# Shaping an antibody interface with the TAFH domain of TAF4B

The starting design was an antibody Fv that found no well-defined position on its target, the TAFH domain of mouse transcription initiation factor TFIID subunit 4B (TAF4B). Binding was never measured, and all structures and outcomes described here came from a model that predicts structure.

Target sequence: ENVKKCKNFLSMLIKLACSGSQSPEMGQNVKRLVEQLLDAEIEAEEFTRKLYIELKSAPQPHLVPFLKKSVVALRQLLPNSQSFIENCVKEVSGDVVI

Starting design: VH: EVQLVQSGAEVKKPGSSVKVSCKASGGTDFFAEYSWVRQAPGQGLEWMGGIFIFFDFRNYAQKFQGRVTITADESTSTAYMELSSLRSEDTAVYYCARKAKLTVRSRGAADSWGQGTLVTVSS VL: NFMLTQPHSVSESPGKTVTISCTRSSGSIDSDFVYWYQQRPGSAPTTVIYRNTYRPSGVPDRFSGSIDSSSNSASLTISGLKTEDEADYYCQSEDDSTGIVVFGGGTKLTVL

Predicted complex (target, then binder):
């Protein structure tokens, strides 16, 4: 379902940004963006815009509608954004291949 | 790097269908977009359609709308293209191509092409 | 939708430089990434430029891609031409509003 997909997407974003050859700043910035999205401080449009800048990636047009459909429900399932992010970082201690 | 291996050549009669597979290895399907592209003898590359697996988004070239079905199996990292109501004009090499649509700048992730599958439609 | 127009053929001598153009008919070339593929006879296409300017691992640095906003075009430039560069070359972009993929018609490069 979309809520599970959204959770997996945000988890994989953190894992990607925090592993490999990327700067420590990218990992911290992506974690901050995910936290802000989960805490409703930013919404899908601003989140994706800042994410593309941070990852130096082209816009993906399907991402905003997907997040709009799923993030509200995800926020209710994950009331503690810090715990979600910390668990994703723990899993990064091993190699992550995307 | 991602490797794409396609199913083998096929000989088909007019009016039948063909289903070509494209198995990916060495990567994940996370934000992968698979495209199917064909090339008739002596002709250029012609896009048929594609699938963006994560969003379950399929898109088809207008020319093939109604005859082509593109699916994927995430558990086996395999994309499929099925073309129905085959005609002699559908004789071509059919390629799959895979693009990663969300990448970091320092990671140079080029797209990959399969080896091609010859489909011959003859009486 | 837009079209991508390439010259039908180009030729040049070994050691020289050739530029293959890819002109977009509507909308801006800057809107969507441009990809370049090389196809040798009897072989599958391979990527020589992705996302406008980047080379995959293993592609020599004598291959380069560029974008010219004023002519609404992309270019593939191959310097220090070798006979092994003789192939068909295709540009490709995608209409970001529809997800429709567009290929150029292809350019046959002959190295004489």
């Amino acid at each position: 379902e979309n809520v599970k997909k959204c959770k997996n997407f945000l988890s994989m974003l953190i894992k990607l940004a925090c592993s490999g050859s990327q700067s420590p700043e990218m990992g911290q910035n992506v974690k901050r963006l995910v936290e802000q999205l989960l805490d409703a401080e930013i919404e899908a449009e601003e989140f994706t815009r800042k994410l593309y800048i941070e990852l130096k990636s082209a816009p993906q047009p399907h991402l905003v509608p997907f997040l709009k459909k799923s993030v509200v429900a995800l926020r209710q399932l994950l009331p503690n954004s810090q715990s979600f992010i910390e668990n994703c970082v723990k899993e990064v201690s091993g190699d992550v291949v995307i | 790097e991602v490797q794409l291996v396609q199913s083998g050549a096929e000989v088909k009669k007019p009016g039948s269908s063909v289903k070509v597979s494209c198995k990916a290895s060495g990567g994940t399907d996370f934000f992968a977009e698979y495209s199917w592209v064909r090339q008739a003898p002596g002709q250029g590359l012609e896009w048929m359609g594609g699938i963006f697996i994560f969003f379950d988004f399929r898109n088809y070239a207008q020319k093939f709308q109604g005859r082509v079905t593109i699916t994927a199996d995430e558990s086996t990292s395999t994309a499929y293209m099925e073309l129905s109501s085959l005609r002699s004009e559908d004789t071509a090499v059919y390629y799959c191509a895979r693009k990663a649509k969300l990448t970091v700048r320092s990671r140079g992730a080029a797209d990959s092409w399969g080896q091609g599958t010859l489909v011959t439609v003859s009486s | 939708n837009f079209m991508l127009t390439q010259p039908h053929s180009v030729s040049e001598s070994p050691g020289k430089t050739v530029t293959i153009s890819c002109t977009r008919s509507s909308g801006s070339i800057d809107s969507d990434f441009v990809y370049w593929y090389q196809q040798r006879p009897g072989s599958a296409p391979t990527t020589v430029i992705y996302r406008n300017t980047y080379r995959p691992s293993g592609v020599p640095d004598r291959f380069s891609g560029s974008i010219d906003s004023s002519s609404n075009s992309a270019s593939l430039t191959i310097s220090g031409l070798k006979t092994e560069d003789e192939a068909d070359y295709y540009c490709q972009s995608e209409d970001d509003s529809t997800g429709i993929v567009v290929f150029g018609g292809g350019t046959k490069l002959t190295v004489l």

Residues are numbered sequentially along each chain, not by an antibody numbering scheme. Each mutant was made from, and compared with, the best design at that point, called the template.

## The heavy-chain loops

Heavy-chain Phe31 to Met in CDR-H1, combined with heavy-chain Lys101 to Val in CDR-H3, gave a mutant superior to the start by the score. The Fv now took up a defined position, with Met31 against target Phe9 and Ile98, and Val101 against target Gln60. A flexible hydrophobic side chain at 31 and the removal of a charge at 101 may each have helped, but their effects could not be separated. Both mutations entered the template.

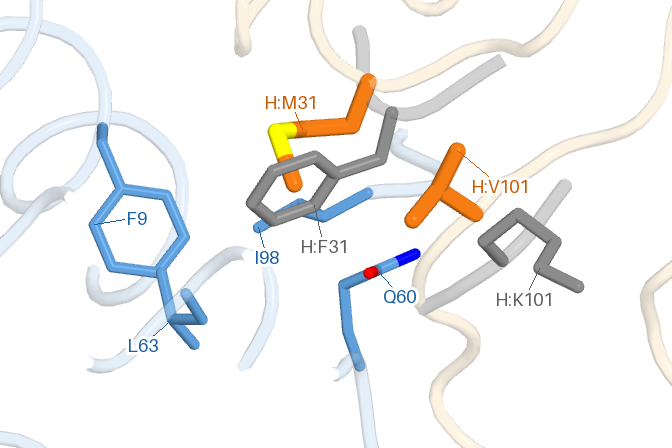
Heavy-chain Phe31 to Met and Lys101 to Val, with old side chains in gray, new ones in orange, and target Phe9, Gln60, Leu63 and Ile98 in blue. Each close-up shows one of several predicted models, with close polar atoms joined by dashes; the text goes by what most predictions agree on, which may be fewer bonds.

Heavy-chain Arg105 to Ser, further along CDR-H3, left the score about level. Both side chains only grazed target Gln22, Leu55 and Lys56, suggesting that the long, charged arginine contributed little. Heavy-chain Asp29 gained contacts with target Val97 and Ile98, while heavy-chain Leu102 left target Tyr52. The template was unchanged.

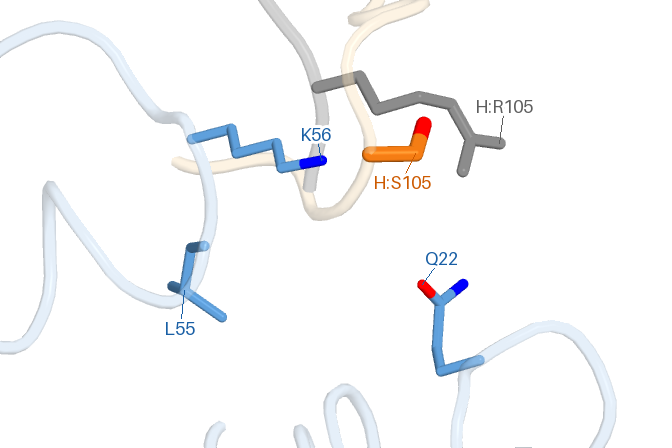
Heavy-chain Arg105 to Ser beside target Gln22, Leu55 and Lys56.

Heavy-chain Val101 to Glu was inferior by the score and was discarded. Valine had rested against target Gln60, whereas with glutamate the Fv could no longer be placed reliably. Since the starting design, with lysine here, had also lacked a defined position, this site may tolerate charge of either sign poorly.

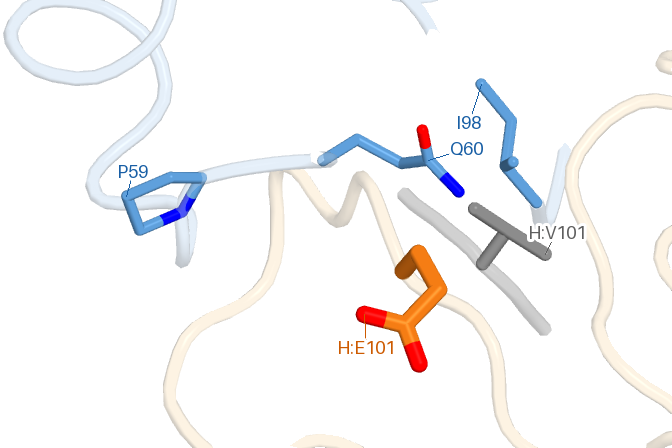
Heavy-chain Val101 to Glu with target Pro59, Gln60 and Ile98.

In CDR-H2, heavy-chain Phe52 to Asn was comparable to the template by the score and was not adopted. The ring had lain against target His62, and asparagine made no lasting contact, while light-chain Arg51 picked up target Ser57. The aromatic contact appeared dispensable in this background.

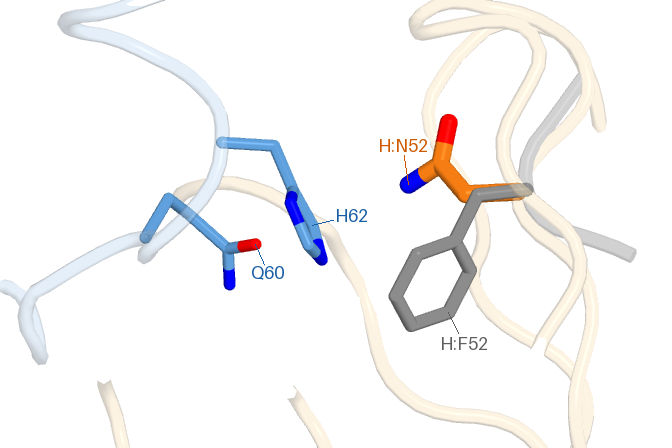
Heavy-chain Phe52 to Asn near target Gln60 and His62.

The same exchange in CDR-H1, heavy-chain Phe30 to Asn, proved inferior by the score. Phenylalanine had leaned on target Met12, and the mutant had no dependable binding position. A small polar amide was probably a poor substitute against this hydrophobic stretch of helix, and Phe30 stayed.

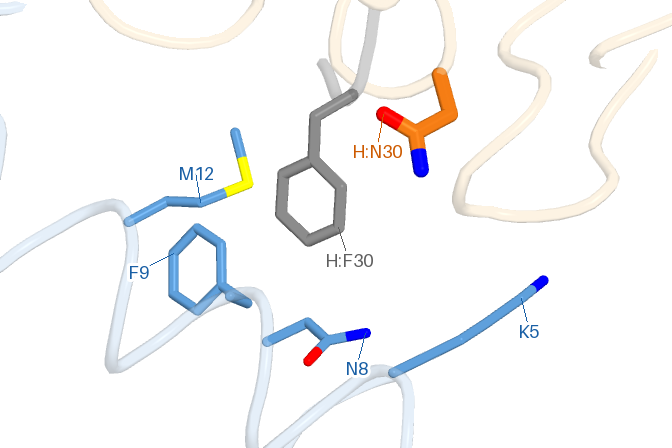
Heavy-chain Phe30 to Asn with target Lys5, Asn8, Phe9 and Met12.

Heavy-chain Phe54 to Val, in CDR-H2, was far superior by the score. Phenylalanine had contacted target Lys5, Phe9 and Phe66, with a hydrogen bond from its backbone to Lys5; valine kept only Phe9. Elsewhere, however, heavy-chain Thr28 formed a main-chain hydrogen bond with target Val97, heavy-chain Ala100 met target Ile98, and heavy-chain Thr103 bonded to target Ser57. The smaller side chain may have let the neighboring loops settle more closely. Val54 was carried forward.

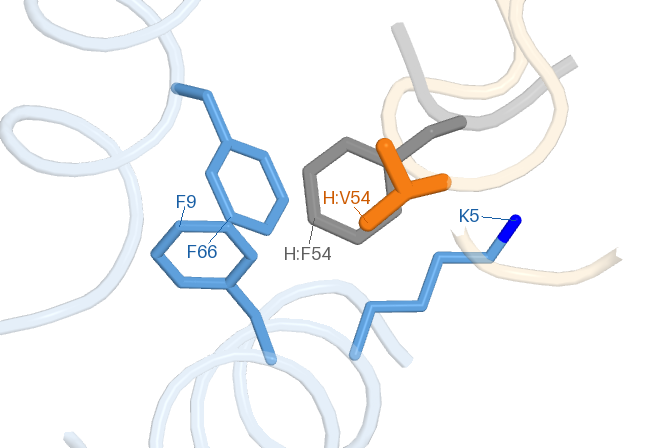
Heavy-chain Phe54 to Val beside target Lys5, Phe9 and Phe66.

## The tip of CDR-H3

Heavy-chain Val104 to Pro was far inferior by the score and was rejected. Proline touched target Leu16 and Met26 just as valine had, so the local contacts did not explain the result. Farther away, heavy-chain Thr28 traded its hydrogen bonds to target Val97 for bonding with Ile98, and heavy-chain Met31 left target Met12. Proline's restricted backbone may have shifted how the whole Fv sat.

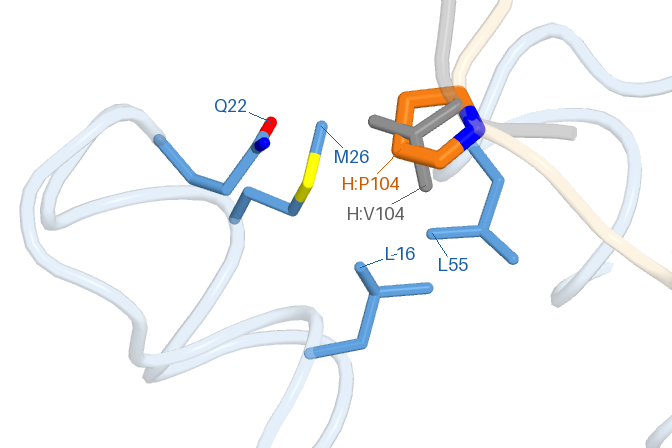
Heavy-chain Val104 to Pro among target Leu16, Gln22, Met26 and Leu55.

The score was essentially unmoved by heavy-chain Arg105 to Asn. In this template arginine formed a hydrogen bond to target Gln22, which asparagine lost, but the main-chain bond to target Leu55 survived. Together with the serine mutant, this suggested that the side chain at 105 mattered little. Arginine was retained.

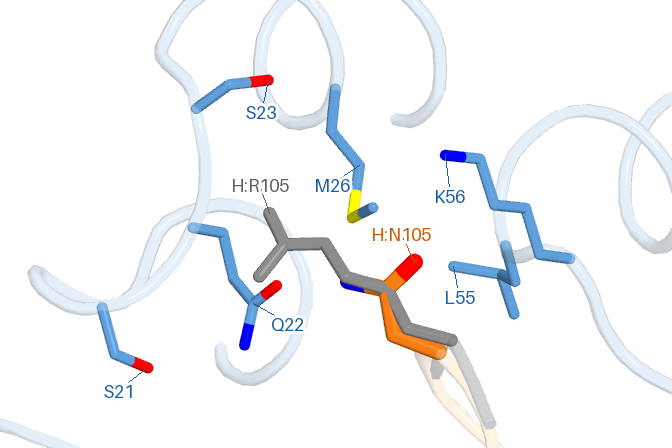
Heavy-chain Arg105 to Asn with target Ser21, Gln22, Ser23, Met26, Leu55 and Lys56.

## The target's first helix and the surface around Pro61

Heavy-chain Phe30 to Leu, paired with light-chain Asp96 to Glu in CDR-L3, yielded a mutant far inferior by the score. Phe30 had by now come to lie across target Lys5, Asn8 and Phe9, whereas leucine held no stable contact. Glutamate preserved the aspartate's contact with target Pro61, and heavy-chain Thr28 lost its hydrogen bonds to target Val97. The missing ring seemed the likelier cause, although the pairing left this unproven. Neither mutation was kept.

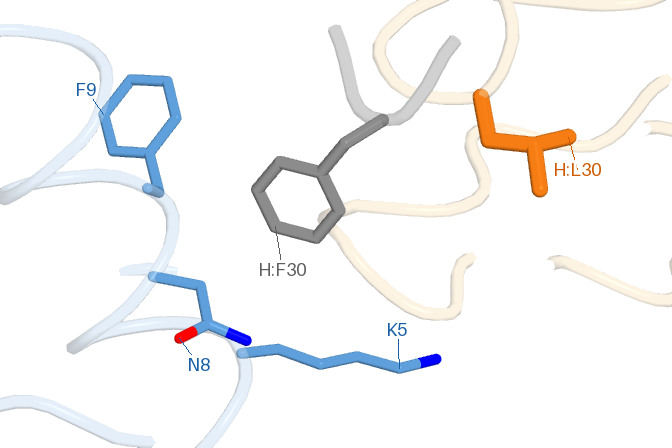
Heavy-chain Phe30 to Leu beside target Lys5, Asn8 and Phe9.

Heavy-chain Phe52 to Leu scored on a par with the template, which remained in place. Leucine took over the ring's contact with target His62. Heavy-chain Asp56 gained a salt bridge to target Lys5, and heavy-chain Ser106 a main-chain bond with target Lys56, perhaps offsetting the loss of contacts with target Val97 and Ile98.

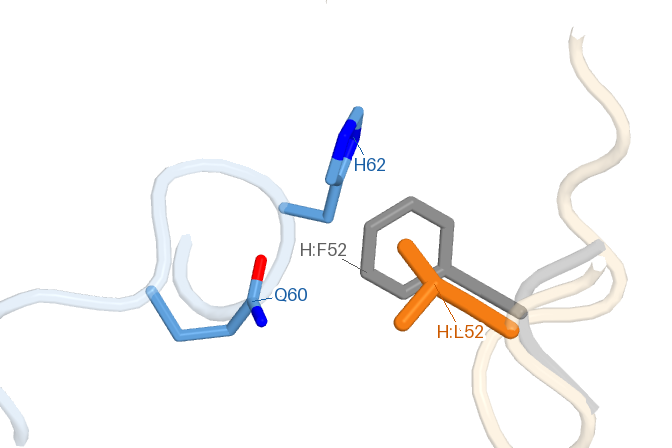
Heavy-chain Phe52 to Leu near target Gln60 and His62.

In CDR-L1, light-chain Phe33 to Met was slightly superior by the score. Phenylalanine had rested on target Ala58 and Pro59, while methionine made no persistent contact with the target. The contacts offered no explanation for this small gain. Met33 joined the template.

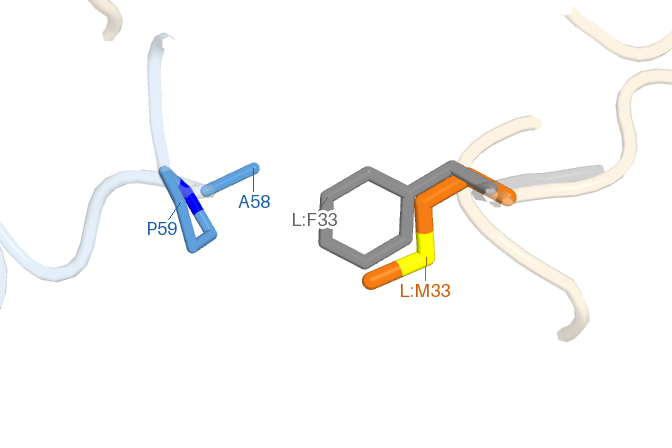
Light-chain Phe33 to Met with target Ala58 and Pro59.

A mutant carrying heavy-chain Met31 to Leu and, at the base of CDR-H3, heavy-chain Asp111 to Thr was inferior by the score and was set aside. Leucine kept methionine's contacts with target Phe9 and Met12 but did not reach Ile98. Neither residue at 111 engaged the target consistently. The longer, unbranched methionine may have been better at spanning the helix and the C-terminal tail, though an indirect effect of Thr111 remained possible.

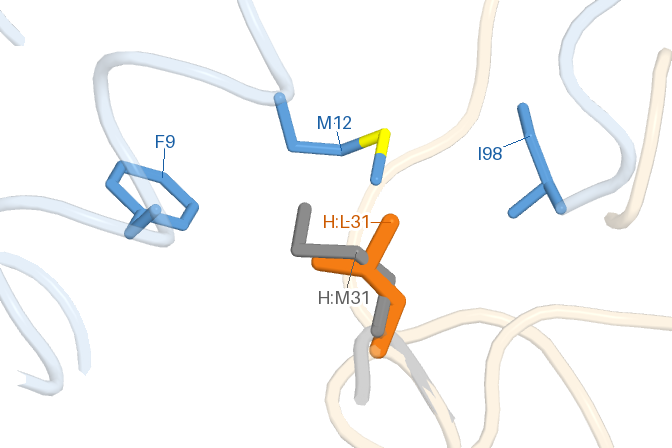
Heavy-chain Met31 to Leu among target Phe9, Met12 and Ile98.

Heavy-chain Phe30 to Ala with light-chain Asp96 to Phe was far inferior by the score, and neither was carried forward. Alanine touched target Met12 in place of Lys5, Asn8 and Phe9, and heavy-chain Met31 slid from target Met12 to Leu13 and Leu16. Light-chain position 96 still met target Pro61. The causes were again entangled, but every mutant lacking Phe30 had fared worse, consistent with the ring holding CDR-H1 in place along the helix.

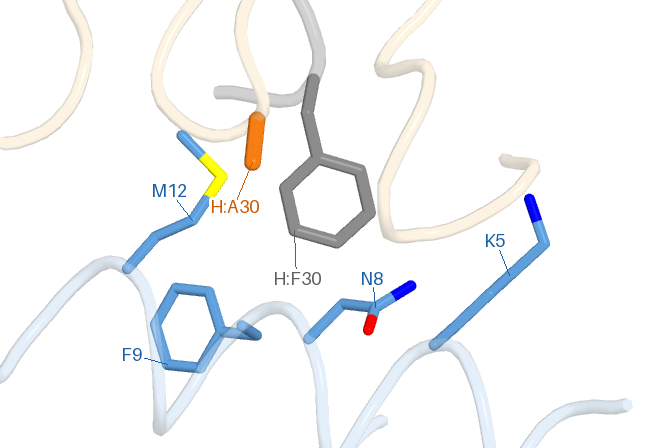
Heavy-chain Phe30 to Ala with target Lys5, Asn8, Phe9 and Met12.

## The CDR-H3 flank and the CDR-H2 face

By the score, heavy-chain Ser106 to Pro in CDR-H3 was inferior. Serine had only brushed target Lys56, and proline settled against target Ser21 and Gln22. Meanwhile, backbone hydrogen bonds from heavy-chain Thr28 to target Val97 and from heavy-chain Val101 to target Gln60 disappeared. As at position 104, stiffening the loop may have disturbed contacts at a distance. Serine stayed.

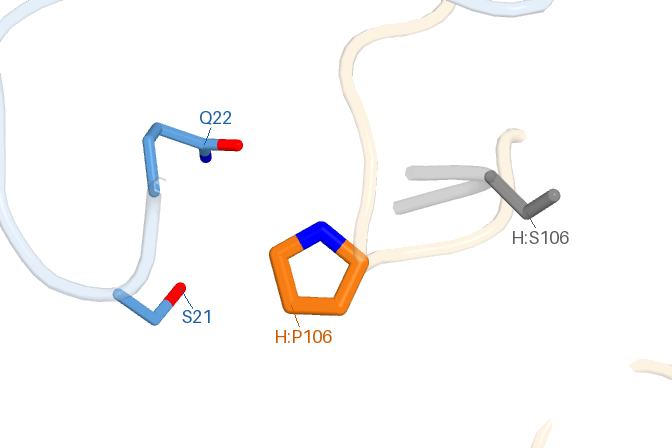
Heavy-chain Ser106 to Pro near target Ser21 and Gln22, with the old binder laid onto the new pose.

Heavy-chain Phe52 to Asn, this time with light-chain Glu94 to Gln in CDR-L3, was far inferior by the score and was dropped. Target His62 lost both the ring's packing and its marginal contact with the glutamate, and heavy-chain Phe30 came away from target Asn8 and Phe9. Asn52 alone had been neutral, which pointed to Gln94 or to the combination, although that earlier comparison had used a different template.

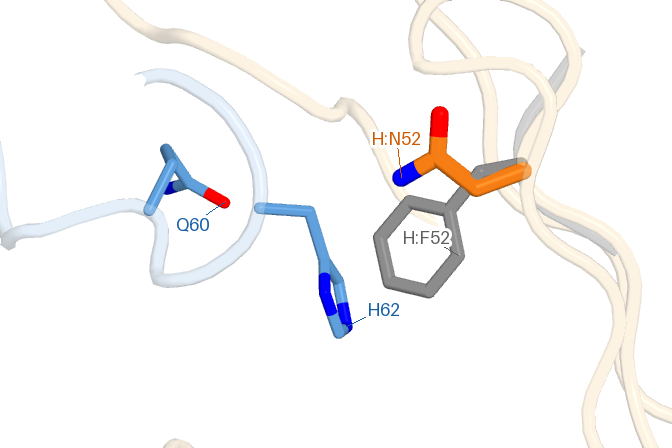
Heavy-chain Phe52 to Asn beside target Gln60 and His62.

Heavy-chain Val54 to Asn produced a mutant far inferior by the score. In this template valine sat against both target Phe9 and Phe66; with asparagine, no reliable arrangement of the complex emerged. The two side chains are similar in size, so the likely cost was placing a polar amide against aromatic rings. Valine was retained.

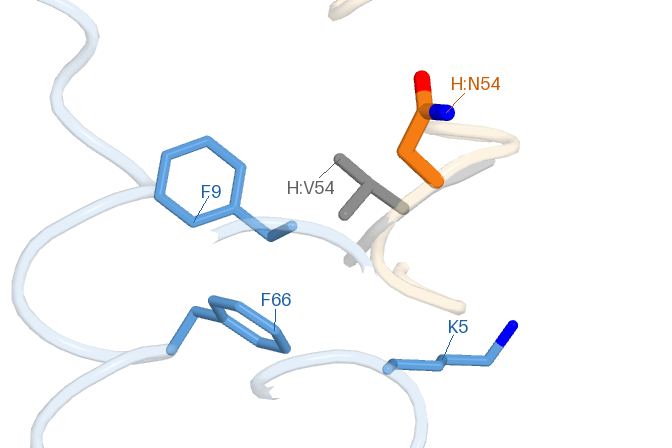
Heavy-chain Val54 to Asn with target Lys5, Phe9 and Phe66.

## The interface as a whole

The best design carried heavy-chain Phe31 to Met, Phe54 to Val and Lys101 to Val, together with light-chain Phe33 to Met. It was far superior to the start by the score, and its interface was predicted with moderate confidence.

Final design: VH: EVQLVQSGAEVKKPGSSVKVSCKASGGTDFMAEYSWVRQAPGQGLEWMGGIFIVFDFRNYAQKFQGRVTITADESTSTAYMELSSLRSEDTAVYYCARKAVLTVRSRGAADSWGQGTLVTVSS VL: NFMLTQPHSVSESPGKTVTISCTRSSGSIDSDMVYWYQQRPGSAPTTVIYRNTYRPSGVPDRFSGSIDSSSNSASLTISGLKTEDEADYYCQSEDDSTGIVVFGGGTKLTVL

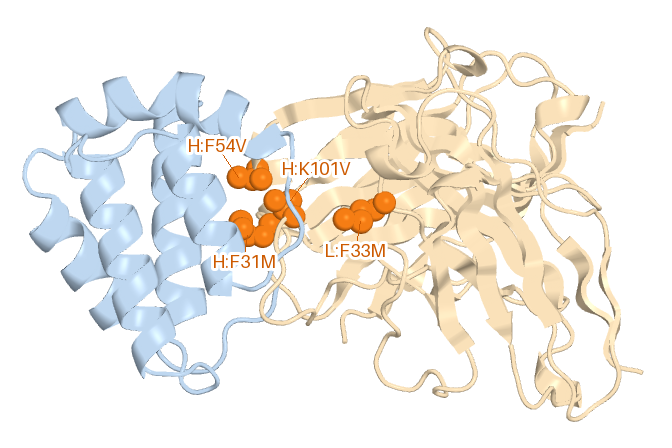
The final complex, with the target in pale blue, the binder in pale orange and side chains that differ from the start as orange spheres.

The heavy chain carried most of the modelled interface, much of it around target Phe9. There the predictions favored an aromatic ring at heavy-chain 30 and a compact hydrophobic residue at 54, where valine outperformed both a larger ring and a polar amide. Less conclusively, they favored a flexible hydrophobic residue at heavy-chain 31, reaching target Met12 and Ile98, and an uncharged one at heavy-chain 101 beside target Gln60. Heavy-chain Phe55, Leu102 and Val104 supplied further packing, and Thr28 and Thr103 supplied hydrogen bonds, though of these only Val104 was varied.

Heavy-chain 52 and 105 tolerated the single mutations tried, and methionine was marginally preferred at light-chain 33. The predictions argued against replacing heavy-chain Phe30, placing a polar side chain at 54 or a charge at 101, introducing proline at 104 or 106, and changing heavy-chain 52 and light-chain 94 together so that both withdrew from target His62.